# Substitutions in a minibinder against a cupin domain protein

The target was a cupin domain-containing protein from Alphaproteobacteria, or possibly one domain of it. Its binding site was a largely hydrophobic surface of β-strands, bordered by charged residues.

Target sequence: MAHIPGMSPDCPGDPGTLLFENDRIRIWELIMKPGEICNWHVHEHDHLLVVVDGATIEGRRADGTSAHLEIPDGQVLCVPRTDQAEMARNVSPDRTLRELIIDLKDPCAGSFARDSLRFFLPGTSTTTRSDTKGTP

Starting minibinder, 67 residues: INFKKMVLALGEVVVMMLDLQEENKDDPNAEVILQFEKDEVRDVYIFRLTLLDKKTGKKKEQEWIVA

Computed backbone of the complex, before any changes:
């Protein structure tokens, strides 16, 4: 079956380019130049984010909620899985986002000291999160 | 920086992190910490995996340095 990846919340695609996979993990790379998007995708696994180059990202969920996120270089987060499609756009004027997304095929059972960024607020344009969110 | 080496190192780091979490899941004083760093002076990526004993403050660390 051929799907057009990430065209809509109902036809989600991959969150990036597949780099590696084994029985424990799967690693994607997401690169977004200024103005580029990560099309609709669903994070069906608990996952790590490792931010190589940070940017300002506008995230959007299928329920219409959105947020702006300031994502710093070097951030490492553990993010729980969800059943809701999301997409993102790099709203930085001159920064390219480069991050690694590592799906954890075993559940990530909260043994990390982490805070998760959540995509909760309908129509909200801006949120700055604490530097202590899930990163030592 | 060799991107293949970086991906392989990351895979090893994450699998080891998961194993440390499982080995220490019943110890409320154990904390497993994964860090990433771009060292622009040495032009390398560094992954650091730490097992911290919160009771004593002692750490066991391992680094992967990718050039």
């Amino acid at each position: 079956m051929a799907h057009i990846p990430g065209m809509s919340p109902d036809c989600p695609g991959d969150p990036g380019t597949l780099l590696f996979e084994n029985d424990r993990i799967r690693i994607w790379e997401l690169i977004m130049k200024p103005g580029e998007i990560c099309n609709w995708h669903v994070h069906e696994h608990d996952h790590l984010l490792v931010v190589v180059d940070g940017a300002t990202i506008e995230g959007r969920r299928a329920d219409g909620t959105s947020a702006h996120l300031e994502i710093p270089d070097g951030q490492v987060l553990c993010v729980p899985r969800t059943d809701q499609a999301e997409m993102a756009r790099n709203v930085s004027p001159d920064r390219t986002l480069r991050e690694l997304i590592i799906d954890l095929k075993d559940p990530c059972a909260g043994s990390f000291a982490r805070d998760s960024l959540r995509f909760f607020l309908p129509g909200t344009s801006t949120t700055t999160r604490s530097d202590t969110k899930g990163t030592p | 920086i060799n991107f293949k080496k970086m991906v392989l190192a990351l895979g090893e780091v994450v699998v080891m992190m998961l194993d440390l979490q499982e080995e220490n899941k019943d110890d409320p004083n154990a904390e497993v910490i994964l860090q990433f760093e771009k060292d622009e002076v040495r032009d390398v990526y560094i992954f650091r995996l730490t097992l911290l004993d919160k009771k004593t403050g002692k750490k066991k660390e391992q680094e992967w340095i990718v050039a």

All structures and binding outcomes described here were computed rather than measured.

In the starting model, the binder's helix laid V7, L10 and V14 against target residues including F20, I27 and I102. From the binder's first strand, F36 packed against target V50, V52 and G74, while K38 formed salt bridges with target D53 and D73. Each round altered the parent sequence, meaning the best design up to that point, and was compared with it.

## Round 1: F3→H + Q35→M + F36→Y + K38→R

These substitutions made predicted affinity far lower. In the helix, H3 only grazed target E29, whereas phenylalanine had packed against target L19, E29 and R98. On the first strand, M35 reached target F120, and Y36 exchanged target V52 for V76. R38 kept the positive charge but lost lysine's salt bridges and its hydrogen bond to the target V52 backbone. Even conservative changes can disrupt contacts, although no single cause was isolated here. The parent sequence was retained.

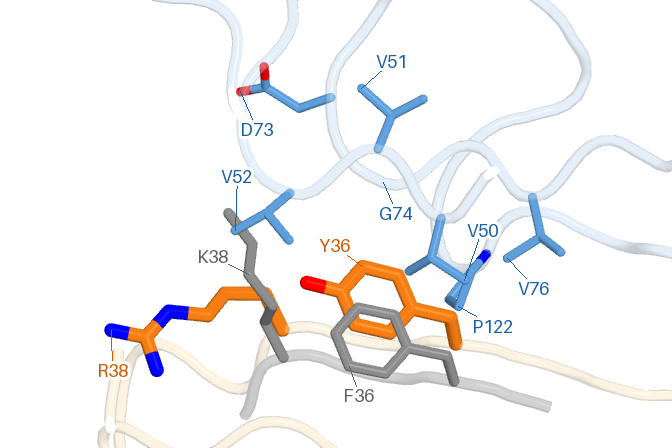
F36→Y and K38→R near target V50, V52, D73, G74 and V76, with old side chains gray, new ones orange and target residues blue. Each close-up shows one of several predicted models, with close polar atoms joined by dashes; the description keeps to bonds found in a majority of the models.

## Round 2: E31→D + Q35→K

Predicted affinity was about the same with this pair, which was not kept. Neither acid at binder position 31 held a steady contact, and K35, like glutamine, only brushed target V76. These first-strand side chains apparently contributed little in this design.

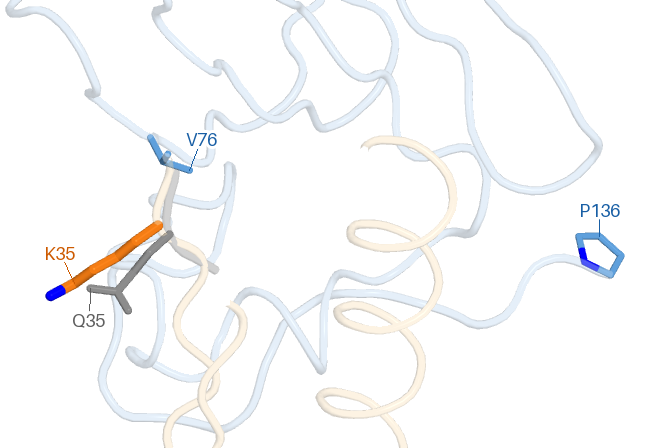
Q35→K beside target V76 and P136.

## Round 3: L34→M + F36→V + K38→V + F47→W

This variant had much lower predicted affinity and was discarded. M34 packed against target F119 instead of V76, and the smaller V36 lost the patch that phenylalanine had covered. V38, short and uncharged, could not reproduce lysine's polar contacts, while W47 on the second strand found no steady partner. As in round 1, disturbing binder positions 36 and 38 was a plausible cause.

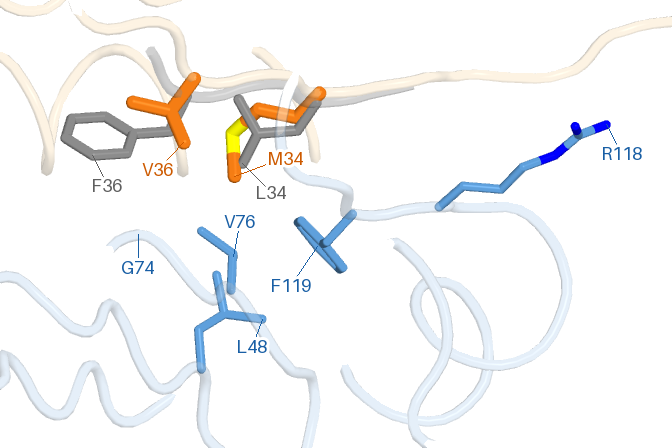
F36→V and L34→M near target G74, V76 and F119, with the old binder superimposed on the new pose.

## Round 4: F3→W + G11→A + Q21→A + L52→Y

Predicted affinity was higher with this set. In the helix, W3 kept contact with target E29 and R98 and reached L100 in place of L19. Where glycine had only skimmed target I25 and I27, A11 packed against target F20, as binder L8 now did too. A21 preserved contact with target F112, and Y52 on the second strand made no steady contact.

Alanine favors helices more than glycine does, so a steadier helix and better cover of target F20 may have outweighed losses such as the hydrogen bond from binder Y45 to target R98. All four substitutions entered the parent sequence.

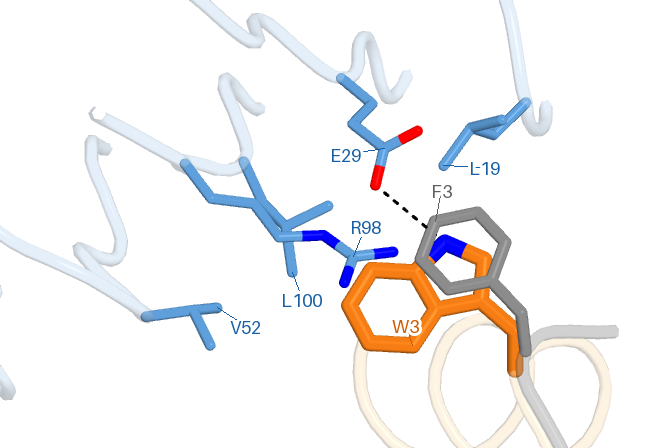
F3→W among target L19, E29, R98 and L100.

## Round 5: A11→G + A21→Q

Reverting these two positions lowered predicted affinity. Q21 hydrogen-bonded to target S116 and packed against L117, but binder positions 8 and 11 both lost their hold on target F20. This supported a role for the alanines, perhaps through the methyl group of A11, without separating their effects. Both alanines stayed.

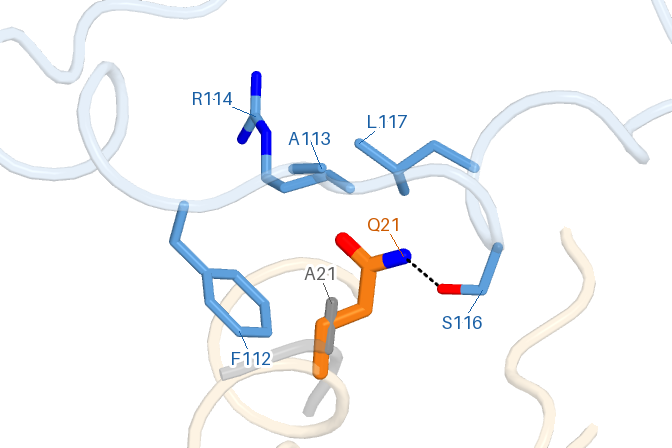
A21→Q near target F112, S116 and L117.

## Round 6: L8→P + A21→K + K25→E + F36→H

The combination gave lower predicted affinity and was dropped. The pose shifted, and P8 lost contact with target F20; proline also tends to disrupt a helix. In a binder loop, E25 loosened the contact lysine had made with target F112. H36 hydrogen-bonded to the target G74 backbone but left V50 and V52, while K21 gained a salt bridge with target D115. The new polar contacts seemingly did not repay the lost hydrophobic packing.

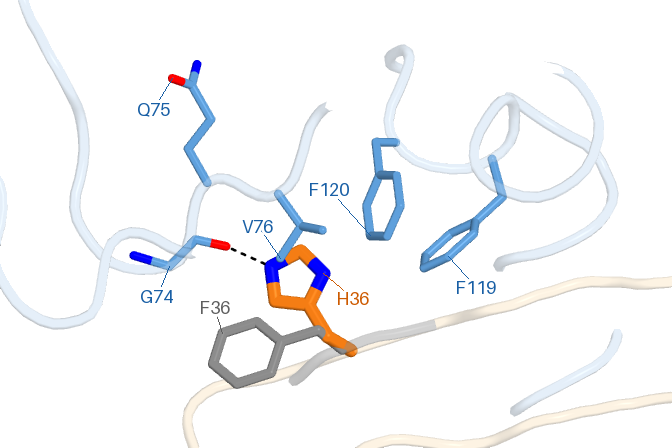
F36→H near target G74, Q75 and V76, with the old binder superimposed on the new pose.

## Round 7: L10→I + V15→F + L18→W + E31→L

Predicted affinity fell far below that of the parent sequence, which was retained. I10 kept leucine's partners, and L31 packed against target R118 rather than F119. On the helix, F15 added target I25, and W18 spread across target R24, I25, L104 and A109. However, binder L8 and A11 lost target F20, and binder V14 lost target I25. The bulky rings may have unseated the helix despite making new contacts themselves.

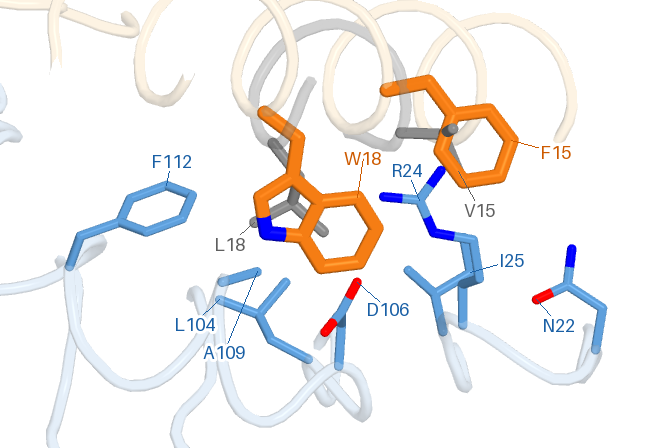
L18→W and V15→F near target R24, I25, L104 and A109.

## Round 8: W3→Q + V7→I

Together these substitutions raised predicted affinity. Q3 replaced tryptophan's packing with hydrogen bonds to target E29 and R98, a charged pair suited to an amide that can both donate and accept. I7, one carbon larger than valine, kept target L19 and F20 and also reached I27. Binder M6 regained target L100, and binder Y45 again hydrogen-bonded to target R98. Either helix substitution could have supplied the gain, and both were carried forward.

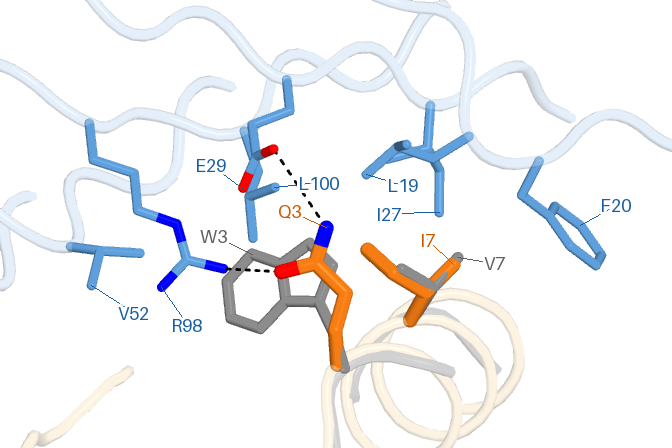
W3→Q and V7→I with target L19, F20, I27, E29 and R98.

## Round 9: K25→Y + Y45→M

This pair left predicted affinity essentially unchanged and was not adopted. Loop position 25 had no steady contact before or after. M45 still packed against target V52 but lacked tyrosine's hydrogen bond to target R98, suggesting that this bond was dispensable. Binder Q3, I7 and L8 also lost interactions, so the contacts did not fully explain the tolerance.

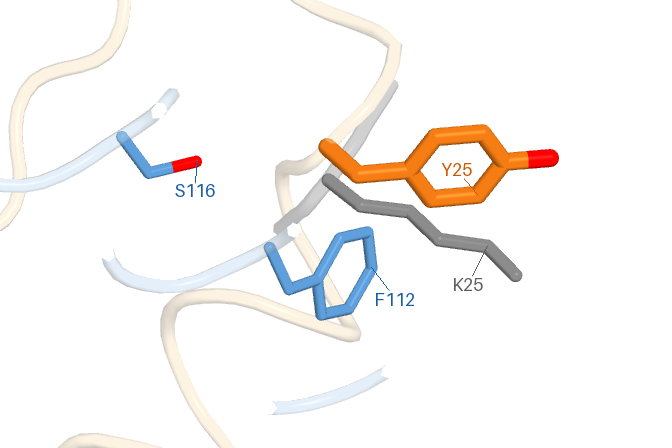
K25→Y with target F112 and S116.

## Round 10: E31→V + V32→I

Predicted affinity was similar after these first-strand substitutions, and the parent sequence stood. V31 gave up a salt bridge with target R118 and packed against target F120, while position 32 remained marginal to the interface. The salt bridge may have been worth little, as is common for those exposed to water, or the new packing may have offset it.

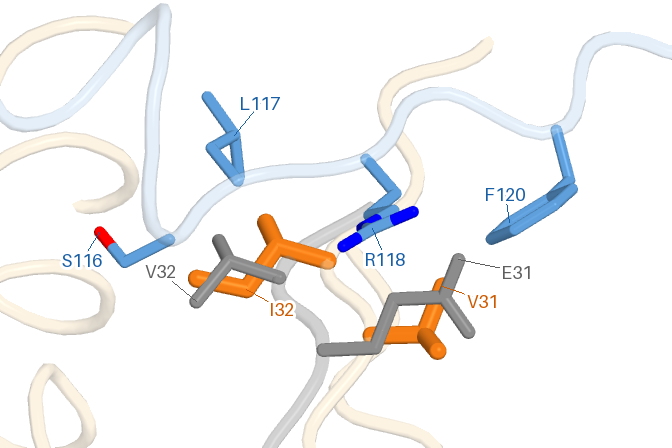
V32→I and E31→V near target L117, R118 and F120.

## Round 11: L10→M + K25→R + E31→D + F36→L

Much lower predicted affinity ruled this variant out. M10 kept leucine's partners and added target V50, R25 made no steady contact, and D31 preserved the salt bridge with target R118. L36, however, retained only target G74, losing V50 and V52, and nearby binder L34 lost target V76. Removal of the aromatic ring was a likely contributor, although binder Q3 and M6 lost contacts too.

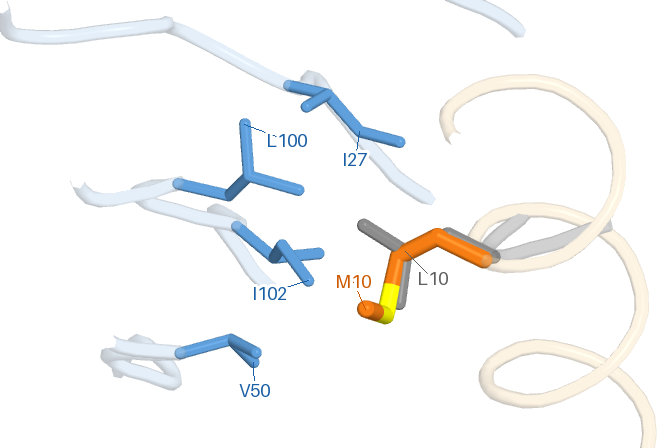
L10→M among target I27, V50, L100 and I102.

## Round 12: L10→Y + V15→S + E31→D + Q35→L

With these substitutions, predicted affinity was far lower, and none was kept. Leucine at position 10 had fitted among target I27, L100 and I102, whereas Y10 retained only L100. S15 scarcely reached target R24, and binder Q3 lost its hydrogen bonds. D31 still paired with target R118, and L35 gained target F120. The trouble therefore probably lay in the helix, where a large, hydroxyl-bearing ring may have fitted the aliphatic patch poorly.

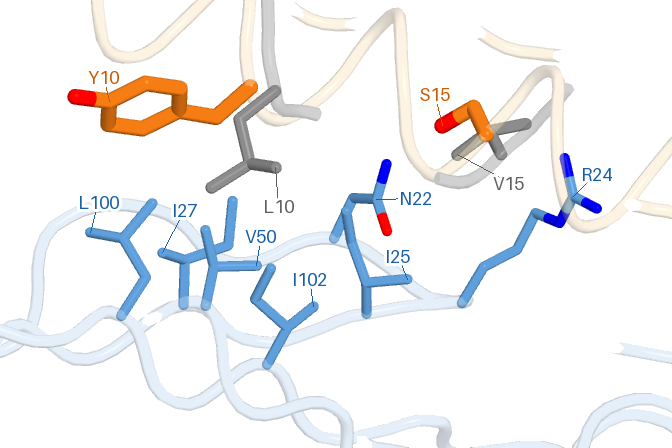
L10→Y and V15→S near target R24, I25, I27, L100 and I102.

## Round 13: V32→I + Q35→E

Predicted affinity hardly moved with this pair, so the parent sequence remained. I32 formed a backbone-to-backbone hydrogen bond with target S116, and E35 only brushed target V76, as glutamine had. The same isoleucine had made no such bond in round 10, suggesting a small backbone adjustment rather than a side-chain preference.

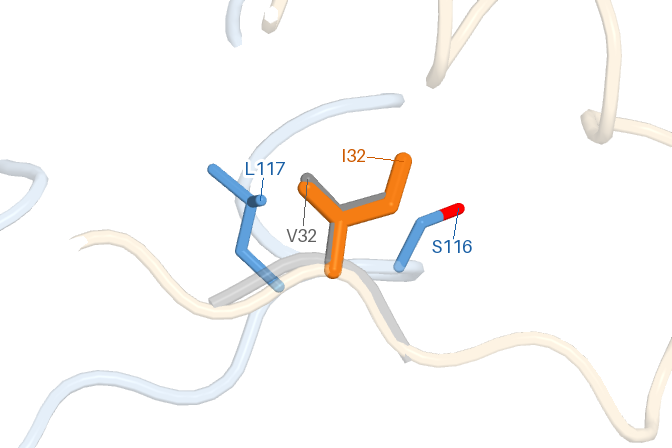
V32→I beside target S116 and L117.

## Round 14: I7→V + A11→L + V32→Q + L34→E

This set lowered predicted affinity greatly and was rejected. The binder could not be placed reliably, so only the former contacts offered clues. L34 had packed against target V76 and F119, an unfavorable setting for a charged glutamate, and leucine may have been too large for the space A11 occupied beside target F20. Valine at position 7 had been accommodated earlier, and position 32 had been peripheral, making these weaker suspects.

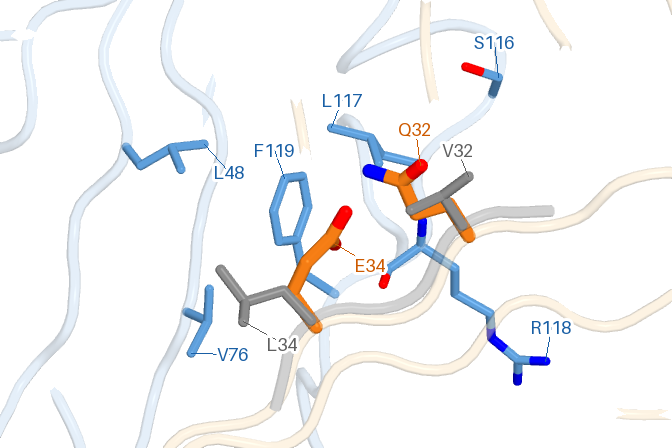
L34→E and V32→Q near target V76, L117, R118 and F119, with the variant superimposed on the earlier design's pose.

## Round 15: Q3→M + E22→R

The variant roughly matched the parent sequence in predicted affinity and did not replace it. In a shifted pose, M3 packed against target R98 in place of glutamine's hydrogen bonds. Farther along the helix, where E22 had lacked a steady partner, R22 formed a salt bridge with target D106 but approached the like-charged target R24. Gains and losses may have cancelled.

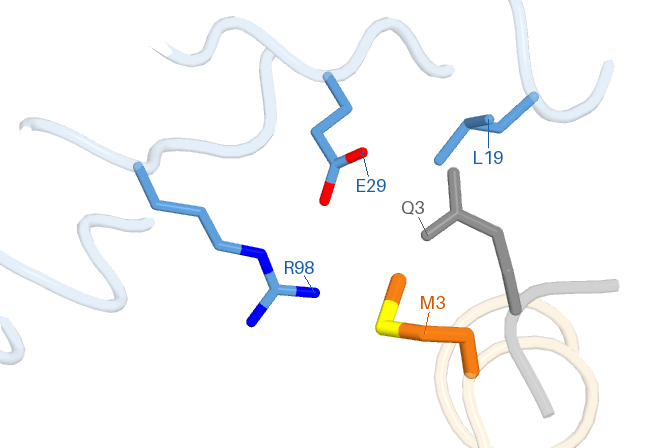
Q3→M with target L19, E29 and R98.

## Round 16: M17→L + E31→V

No appreciable change in predicted affinity followed, and the pair was set aside. In the helix, L17 kept target L117 but lost L48. V31 packed against target R118 without a salt bridge, and binder Q3 lost its hydrogen bond to target R98. As in round 10, a charge at position 31 appeared unnecessary.

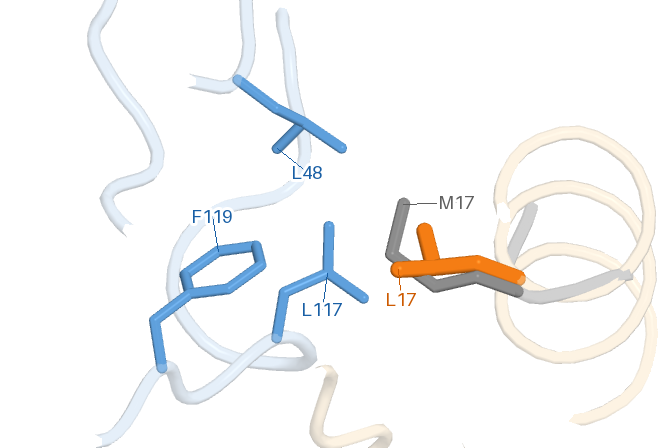
M17→L near target L48, L117 and F119.

## The final design: F3→Q + V7→I + G11→A + Q21→A + L52→Y

The best design arose in round 8 and included substitutions inherited from round 4. Its predicted affinity was far higher than that of the starting design, and its interface was modelled with confidence.

Final sequence: INQKKMILALAEVVVMMLDLAEENKDDPNAEVILQFEKDEVRDVYIFRLTLYDKKTGKKKEQEWIVA

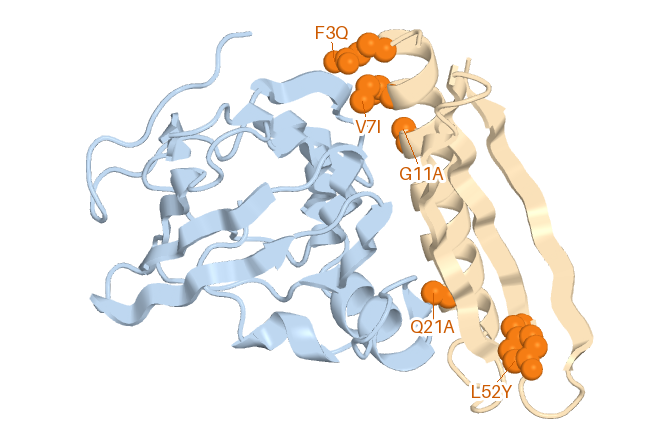
The final complex, with the target pale blue, the binder pale orange and side chains that differ from the start as orange spheres.

## What the predictions favored

The predictions favored a helix with closely fitting aliphatic side chains. Binder I7, L8 and the small A11 gathered around target F20, L10 lay among target I27, L100 and I102, and V14 met target I25, L48 and I102. At the charged margins, binder D19 paired with target R24, and Q3 hydrogen-bonded to target E29 and R98, although a variant with methionine at position 3 fared comparably.

On the first strand, they favored hydrophobic L34 against target V76 and F119, aromatic F36 over target V50, V52 and G74, and positively charged K38 beside target D53 and D73. Binder positions 25, 31, 32 and 35 tolerated some variation, as did 17 and 45 with hydrophobic replacements.

Every variant that altered binder L10, L34, F36 or K38 had lower predicted affinity, though always with other substitutions present. With the same caveat, the predictions argued against proline at position 8, glycine or leucine at 11, bulky rings at 10, 15 and 18, and a charge at 34. New contacts at the margins generally did not compensate for lost packing at the hydrophobic center.